User: The target is a bacterial (S)-ureidoglycine aminohydrolase cupin domain-containing protein: MTASTFRLTPNPEGMTPSEFTNPSSFTTGDKTEMNLFAYASEDERLLSGVWECAPAREDYPDGYPVHEMMHIISGSVTLTQPDGRSETFTAGDTFFIPKGSPCTWENTQTMRKFYMIAGFV

The starting nanobody, numbered sequentially along its chain, is: EVQLVESGGGLVQPGRSLTLSCAASGFTLEVYNVGWYRQAPGKQRELVAAIKFGYIIYADSVKGRFTISRDNAKNSIYLQMNSLRPEDTALYYCAAERIRAGGSETYWGQGTQVTVSS

A model of the two together, with the target as the first chain:
């Protein structure tokens, strides 16, 4: 592999259906989920790309499974902590979820993000 | 030689439990997405459970009854199947998928039969 700088754009070619969301977590009849892994490190321990998902709600009571940095391209997502505090991130926001953070994820409309994940291994 | 080998299948009565195991050799499972799939006669292969980058996914028909787990020290994955039903009868396969920029590779096991009947 020859590494080089590349541009990651918000609507790249090559997005394909993905299955990172439990089917039961979708909150409407739309179960569309799309992903592009634009970068994967050679050891496959760092991934980055673009992800889009129809409205969904997922609980992570035992903690978020990865370290993840996200930049919202469109739509929004609300993260709710175990004590009930919540924050909604909208287009242009960048935020980070440390692995192991208990939370609830909810997007009430289709959302798209840039992401970078690690710690899944 | 790369292999995935399933074990633990058999004939069981409805309502009972069974544990499937899948051991990898020739490669290290730790960096792979892993899963259990099943195929009943005359039907398409379907996802049962998967671990994808730490995210745990279950088919709706098994959620709450089946539990997937991974033991990296033993280079193995498991499927705990509780409250088994006749419709769970199928050939169960384990799979390991490696995602790379520009493509992916999937390794499949040979399958282990689970039959749920009186």
């Amino acid at each position: 592999m020859t590494a080089s700088t590349f541009r990651l754009t918000p609507n790249p070619e090559g997005m394909t259906p993905s299955e990172f969301t439990n089917p039961s977590s979708f909150t409407t009849g739309d179960k569309t989920e799309m992903n592009l892994f634009a970068y994967a490190s050679e050891d496959e321990r760092l991934l980055s790309g673009v992800w889009e998902c129809a409205p969904a709600r997922e609980d992570y009571p035992d903690g978020y499974p990865v370290h993840e940095m996200m930049h919202i391209i469109s739509g929004s997502v609300t993260l709710t902590q175990p004590d009930g505090r919540s924050e909604t991130f909208t287009a242009g926001d960048t935020f980070f979820i440390p692995k192991g953070s208990p939370c609830t994820w909810e997007n009430t409309q289709t959302m798209r993000k840039f992401y970078m994940i690690a710690g899944f291994v | 030689e790369v292999q995935l080998v399933e074990s633990g299948g058999g004939l069981v009565q409805p309502g009972r439990s069974l544990t499937l195991s899948c051991a990898a050799s020739g490669f290290t499972l730790e960096v792979y997405n892993v899963g259990w799939y099943r195929q009943a006669p005359g039907k398409q292969r379907e996802l049962v459970a998967a671990i994808k980058f730490g995210y745990i996914i279950y088919a709706d028909s098994v959620k709450g009854r089946f539990t997937i787990s991974r033991d990296n020290a033993k280079n193995s994955i498991y499927l705990q199947m509780n409250s088994l039903r006749p419709e769970d009868t199928a050939l169960y396969y384990c799979a390991a998928e490696r995602i790379r920029a520009g493509g992916s590779e999937t390794y499949w096991g040979q399958g282990t039969q689970v039959t749920v009947s009186s």

Reply: All structures and binding changes here are computed predictions, unconfirmed by measurement.

User: In the binder's CDR2, Lys52 salt-bridges target Glu19 and touches Phe20, while Phe53 nestles among target Phe20, Phe37, Leu47, Ile117 and Phe120. Does the Lys52→Arg, Phe53→Tyr variant show enhanced affinity over the start?

Reply: No, predicted affinity is comparable, so the start remains the baseline. Arg52 keeps both contacts and adds a hydrogen bond to the target's Glu19 backbone, while Tyr53 loses target Ile117. Small gains and losses may cancel.

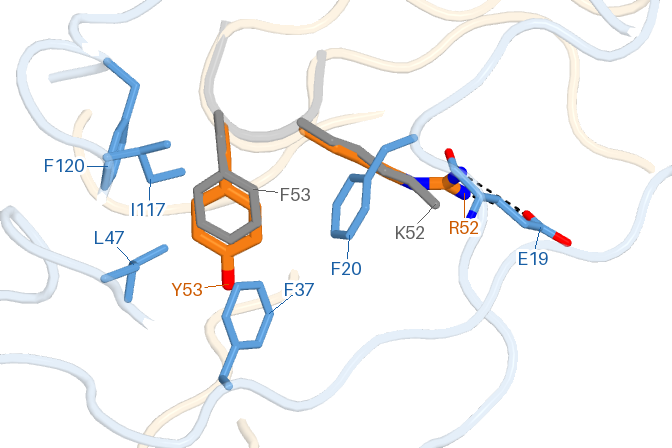
Lys52→Arg and Phe53→Tyr near target Glu19, Phe20 and Phe37, with old side chains gray, new ones orange and target residues blue. Here and below, any dashes link polar atoms that lie close in one sampled model; the description keeps to bonds found in a majority of the models.

User: CDR3's Arg98 salt-bridges target Glu44. I'm worried Arg98→His, with Phe53→Ile in that hydrophobic patch, might wreck binding. Should I be?

Reply: No, the pair seems to leave predicted binding alone, and the baseline stays. His98 touches target Glu44 without a salt bridge, and Ile53 retains only target Phe20 and Phe120. The pose shifts, and a new salt bridge from binder Glu30 to target Arg45 may help compensate.

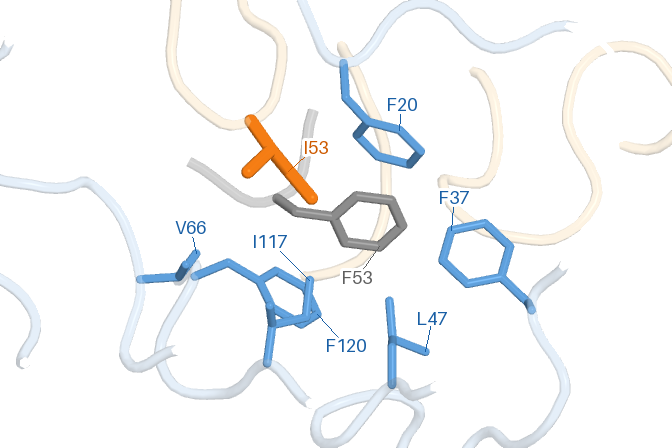
Phe53→Ile among target Phe20, Phe37, Leu47 and Phe120.

User: CDR3's Ala101 only grazes target Ala40. Any binding penalty from Ala101→Thr?

Reply: None; it's a predicted bonus, and this becomes the baseline. Thr101 rests against target Tyr39 and hydrogen-bonds to the Ala40 backbone. Its hydroxyl probably anchors the loop to this target strand, which alanine's methyl cannot do.

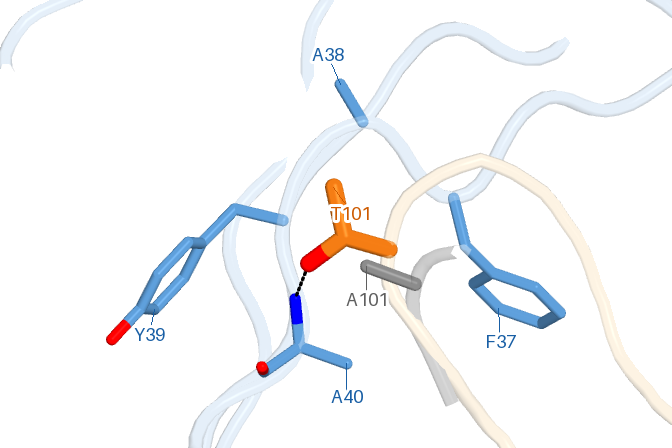
Ala101→Thr beside target Tyr39 and Ala40.

User: CDR1's Tyr32 hardly reaches target Glu44, and binder Phe53 has its five hydrophobic partners. Is Tyr32→Lys with Phe53→Tyr an upgrade?

Reply: No, a predicted downgrade. Lys32 salt-bridges target Glu44, but binder Arg98 loses its own bridge there. Tyr53 hydrogen-bonds to the target's Glu44 backbone and keeps only Leu47 of those five, while CDR1 releases target Val121. The lost packing may outweigh the polar gains.

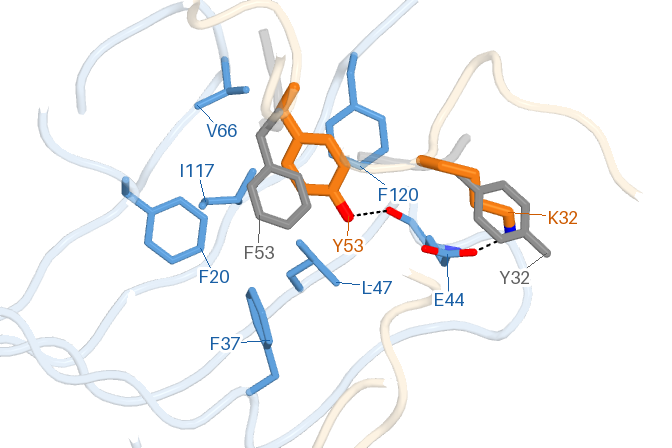
Tyr32→Lys and Phe53→Tyr with target Phe37, Glu44 and Leu47.

User: CDR3's Ile99 lies against target Phe37 and Leu47, and binder Tyr32 still just brushes target Glu44. Weaker or stronger: the binder with Tyr32→Lys and Ile99→Val?

Reply: Stronger, by prediction, and both substitutions join the baseline. Lys32 salt-bridges target Glu44, the smaller Val99 keeps both hydrophobic partners, and binder Val31 gains target Arg45. Pairing charges without disturbing the packing plausibly helps, though neither substitution is tested alone.

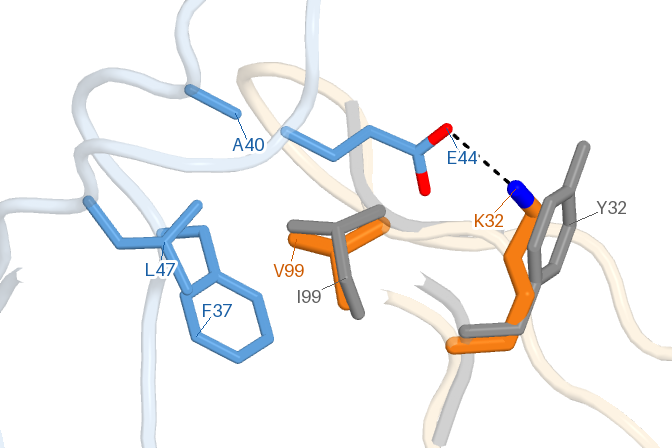
Tyr32→Lys and Ile99→Val near target Phe37, Glu44 and Leu47.

User: CDR1's Glu30 and Val31 both touch target Val121, and Val31 also meets target Glu44 and Arg45. Could you briefly describe how Glu30→Arg with Val31→Tyr fares against the baseline?

Reply: It fares worse in the predictions. The pose shifts, with Arg30 near target Arg45, Tyr31 on target Val66, and binder Phe53 off target Phe37 and Leu47. Both charge repulsion and added bulk could contribute.

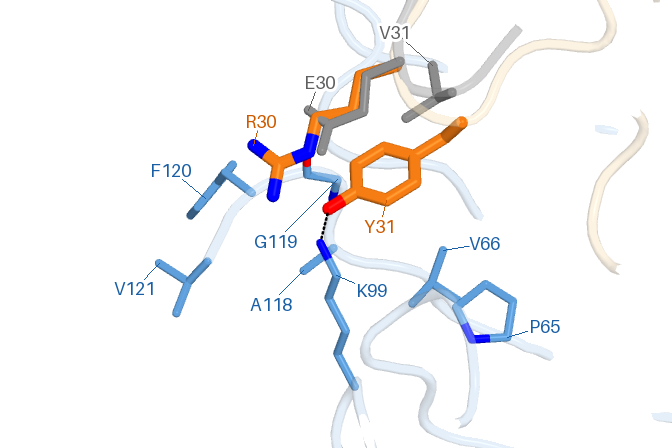
Glu30→Arg and Val31→Tyr near target Val66 and Val121, with the old binder laid onto the new pose.

User: Binder Phe53 fills the hydrophobic patch, and Arg98 pairs with target Glu44. Does the Phe53→Trp, Arg98→Lys variant show enhanced affinity over the baseline?

Reply: No, predicted affinity is diminished. Trp53 misses target Ile117, Lys98 scarcely reaches target Glu44, and CDR1 loses target Val121. The larger ring may fit less neatly, and lysine may lack arginine's reach.

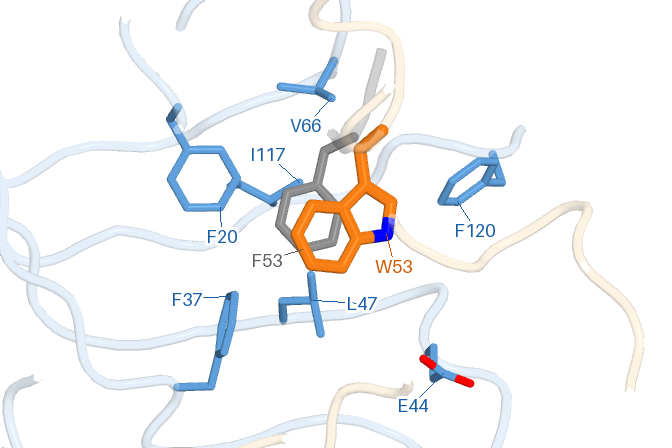
Phe53→Trp amid target Phe20, Phe37, Ile117 and Phe120.

User: Binder Val31 contacts target Glu44, Arg45 and Val121, while Val99 contacts target Phe37 and Leu47. Should I worry that Val31→Tyr with Val99→Ile might wreck binding?

Reply: Yes, binding is predicted to worsen. Ile99 keeps its partners and adds target Glu44, but the pose shifts and Tyr31 lands on target Pro65, Val66 and Lys99. Both Tyr31 variants move the binder, suggesting that the ring is too large for valine's spot.

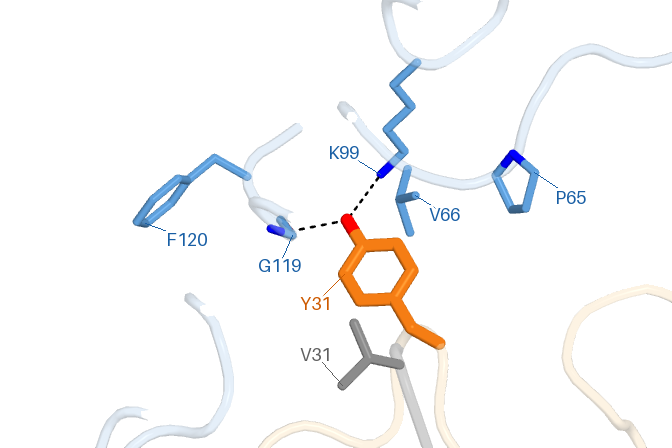
Val31→Tyr by target Pro65, Val66 and Lys99, with the old binder superposed on the new pose.

User: Any binding penalty from Phe53→Val alone, replacing the ring that spans five hydrophobic target residues?

Reply: Yes, a predicted penalty. In a shifted pose, Val53 touches only target Pro65 and Phe120, and binder Lys52 loses its packing against target Glu19 and Phe20. Valine is hydrophobic but probably too short for this patch.

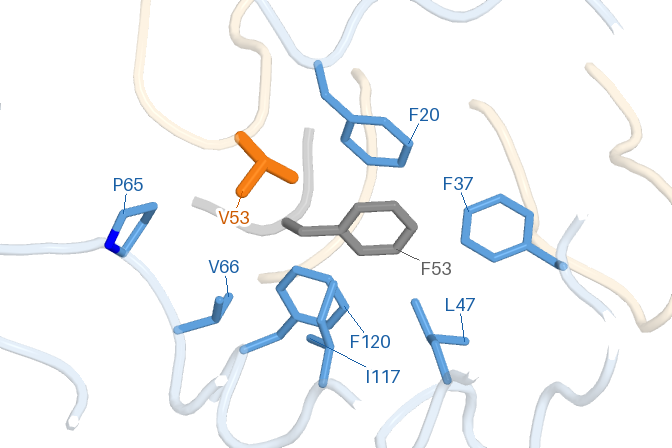
Phe53→Val with target Phe20, Phe37, Pro65 and Phe120.

User: Binder Lys52 holds target Glu19 and Phe20, and CDR3's Gly102 hydrogen-bonds to target Phe37, backbone to backbone. Is Lys52→Gly with Gly102→Phe an upgrade?

Reply: No, a large predicted downgrade. The binder cannot be placed reliably, so there are no new contacts to interpret. Removing the lysine side chain may cost an anchor and loosen CDR2, but the two effects cannot be separated.

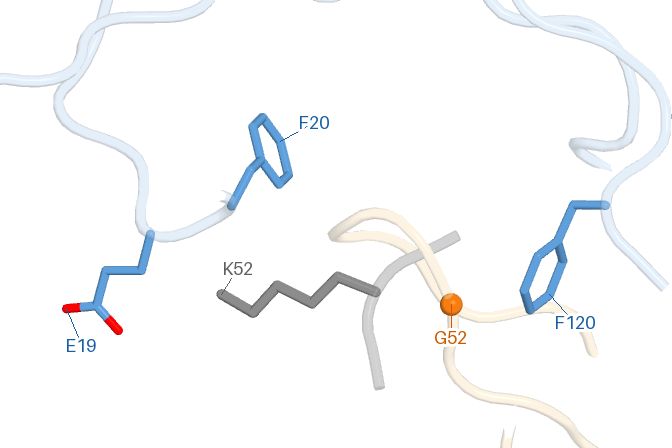
Lys52→Gly near target Glu19, Phe20 and Phe120.

User: Binder Val31 sits against target Glu44, Arg45 and Val121, and Lys32 bridges to that same glutamate. Weaker or stronger: Val31→His with Lys32→Ile?

Reply: Far weaker, as modelled. His31 hydrogen-bonds to target Arg45 but gives up valine's packing, and uncharged Ile32 only skims target Glu44. One hydrogen bond probably cannot replace both the packing and the salt bridge.

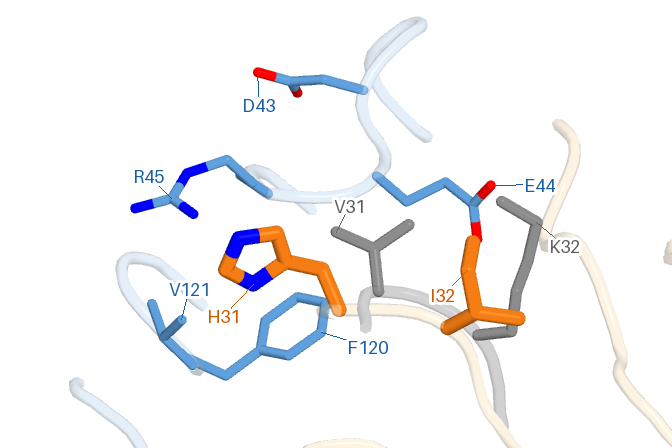
Val31→His and Lys32→Ile beside target Glu44, Arg45 and Val121.

User: CDR2's Ile56 hydrogen-bonds through its backbone to target Asn22. How does Ile56→Leu fare against the baseline?

Reply: It fares about equally in the predictions and is not kept. The backbone bond persists, presumably because it depends little on the side chain. Binder framework residue Tyr37 gains a hydrogen bond to target Glu19, without evident benefit.

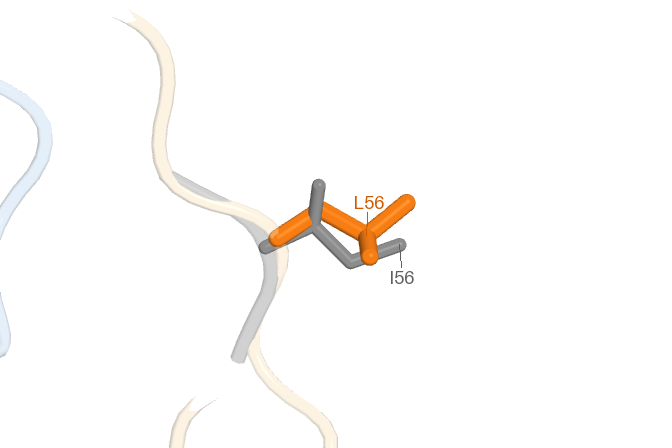
Ile56→Leu, with no target residue close enough to draw.

User: Binder Lys52 has its salt bridge to target Glu19, while CDR3's Gly103 lightly touches target Phe37. Does the Lys52→Tyr, Gly103→Asp variant show enhanced affinity?

Reply: No, computed affinity is diminished. Tyr52 still lies against target Glu19 and Phe20 but offers no positive charge, and Asp103 finds no lasting partner. Making the binder more negative may be unfavorable at a site with several acidic residues.

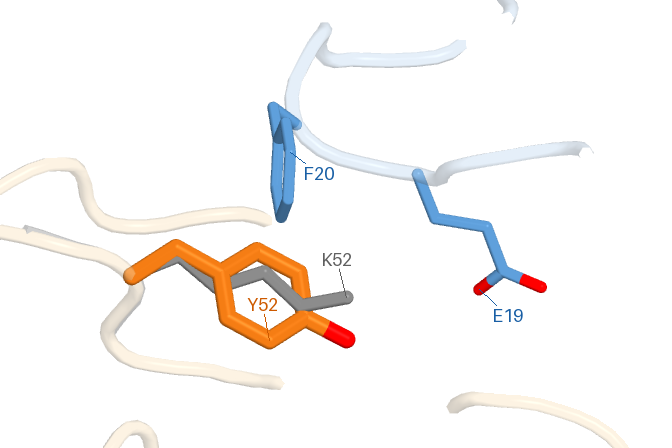
Lys52→Tyr against target Glu19 and Phe20.

User: Binder Ile56 bonds to target Asn22, and Thr101 engages target Tyr39 and Ala40. I'm worried Ile56→Pro with Thr101→Ser might wreck binding. Should I be?

Reply: No, the pair is expected to enhance it and enters the baseline. Ser101 preserves threonine's contacts, Pro56 only grazes target Asn22, and binder Val99 gains a backbone hydrogen bond to target Glu44. Several contacts vanish, including Lys52's salt bridge to target Glu19, so contacts alone don't explain the gain. Proline might stiffen CDR2 in a useful shape.

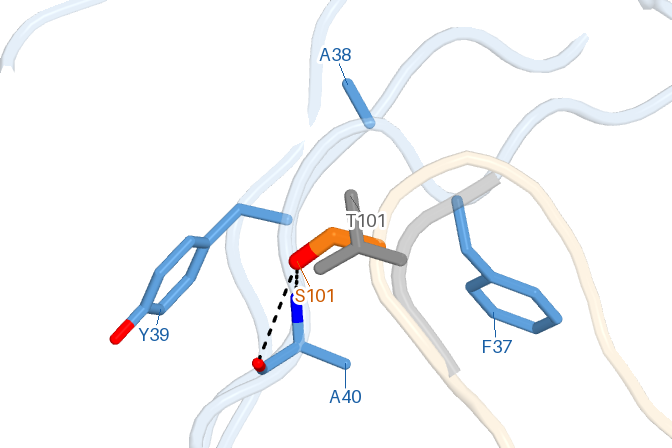
Thr101→Ser alongside target Tyr39 and Ala40.

User: CDR2's Gly54 makes only glancing contact with target Phe120. Any binding penalty from Gly54→Ile?

Reply: Yes, a heavy predicted penalty. Ile54 and neighboring Phe53 both meet target Pro65, and Phe53 loses target Phe37 and Leu47. The loop probably needs glycine's small size or backbone freedom to seat that ring.

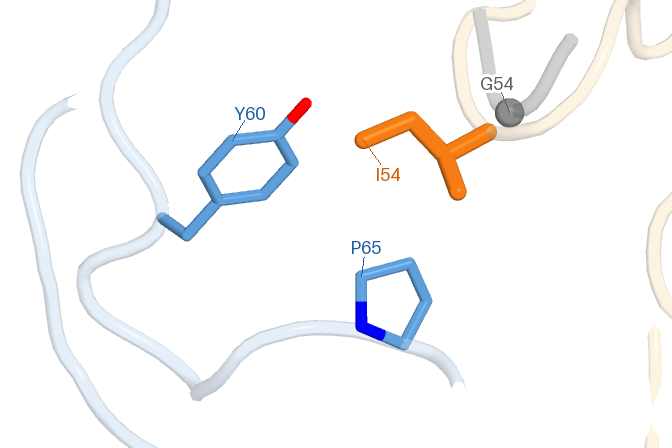
Gly54→Ile near target Tyr60 and Pro65, with the old binder overlaid on the new pose.

User: Binder Val99 touches target Phe37 and Leu47, and its backbone bonds to target Glu44. Is Val99→Phe an upgrade?

Reply: No, more of a predicted sidegrade, so valine stays. Phe99 retains those contacts and adds packing against target Glu44 and Phe120. There seems to be room for a ring, but valine may already supply the packing that matters.

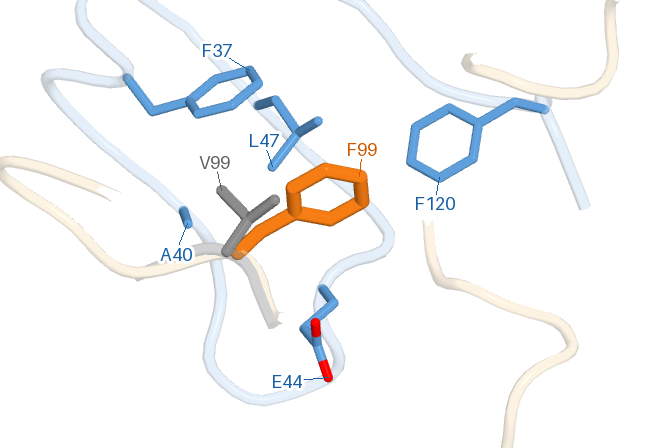
Val99→Phe among target Phe37, Glu44, Leu47 and Phe120.

User: Binder Gly102 pairs its backbone with that of target Phe37. Weaker or stronger: the binder with Gly102→Trp?

Reply: Neither, by prediction, so glycine stays. Trp102 keeps that bond, lies against target Phe6, Leu36 and Ala38, and hydrogen-bonds to the Ala38 backbone. The extra contacts bring no clear reward, suggesting that the backbone pairing matters more.

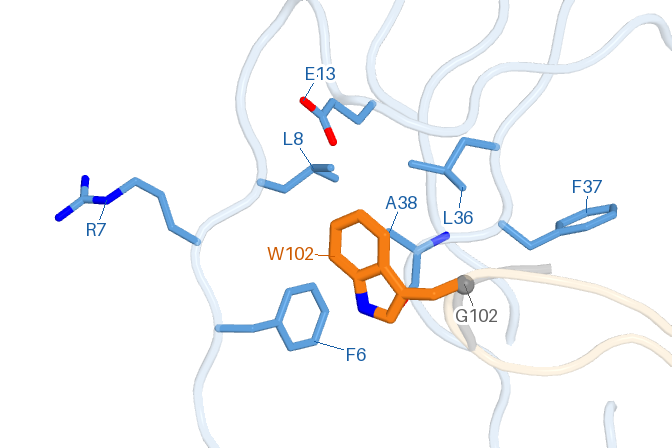
Gly102→Trp beside target Phe6, Leu36, Phe37 and Ala38.

User: Binder Lys32 salt-bridges target Glu44, and Val99 meets target Phe37, Glu44 and Leu47. Could you describe how Lys32→Tyr with Val99→Phe fares against the baseline?

Reply: It is predicted to fare far worse. The pose shifts, Tyr32 has no stable partner, and Phe99 touches only target Glu44 and Phe120. Since Val99→Phe alone is about neutral, losing the lysine is the likelier cause, though the two rings together may add strain.

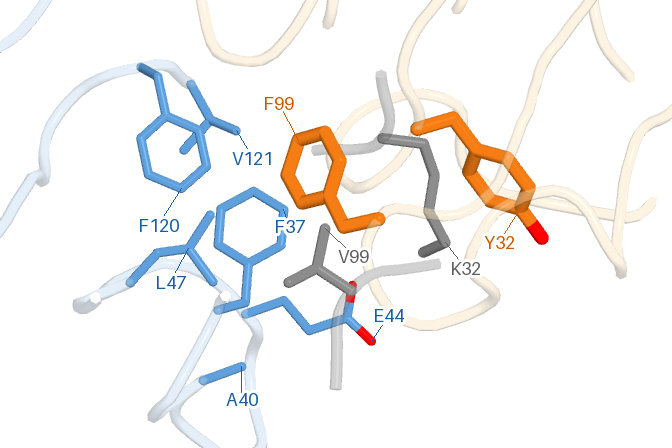
Lys32→Tyr and Val99→Phe near target Phe37, Glu44 and Phe120.

User: CDR1's Asn33 just brushes target Phe20. Does the Asn33→Arg variant show enhanced affinity over the baseline?

Reply: No, predicted affinity is greatly diminished. Arg33 gains a salt bridge to target Glu19, so the contacts don't explain the drop. A long, charged side chain may be costly to accommodate here.

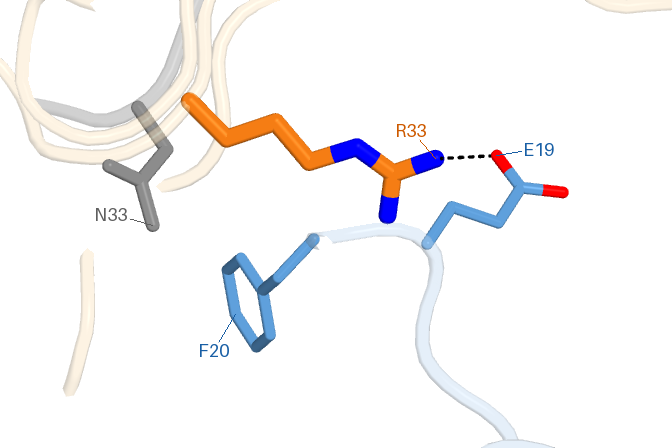
Asn33→Arg next to target Glu19 and Phe20.

User: Which variant ranks best overall?

Reply: The one carrying Tyr32→Lys, Ile56→Pro, Ile99→Val and Ala101→Ser relative to the start. It is predicted to bind far better than the start, with a confidently modelled interface: EVQLVESGGGLVQPGRSLTLSCAASGFTLEVKNVGWYRQAPGKQRELVAAIKFGYPIYADSVKGRFTISRDNAKNSIYLQMNSLRPEDTALYYCAAERVRSGGSETYWGQGTQVTVSS

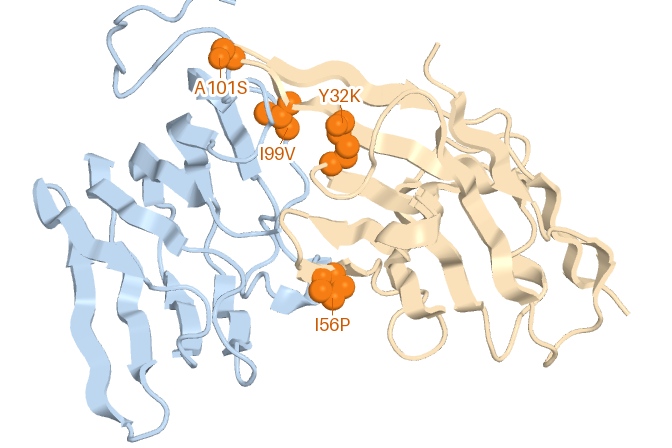
The whole final complex, with the target pale blue, the binder pale orange and side chains that differ from the start as orange spheres.

User: What does this target want from a binder?

Reply: The predictions favor a hydrophobic center with well-placed polar contacts around it. Binder Phe53 covers target Phe20, Phe37, Leu47, Ile117 and Phe120, with glycine beside it at 54 and a hydrophobic residue at 99, where valine suffices. In CDR1, they favor compact Val31 and a Lys32 that pairs with target Glu44. In CDR3, a small hydroxyl side chain at 101 and the backbone at 102 hold the target strand from Phe37 to Ala40.

In CDR2, the best variant keeps Lys52 against target Glu19 and Phe20, Tyr55 against target Glu58, Tyr60 and Pro65, and Ile57 and Tyr58 on target Asn22. Binder positions 56, 99 and 102 tolerate some variety.

The predictions disfavor valine at 53, isoleucine at 54 and arginine at 33, along with combinations that enlarge Val31 or remove the positive charge at 32 or 52. Extra contacts alone do not assure better predicted binding, especially when Phe53 is drawn away from target Phe37 and Leu47.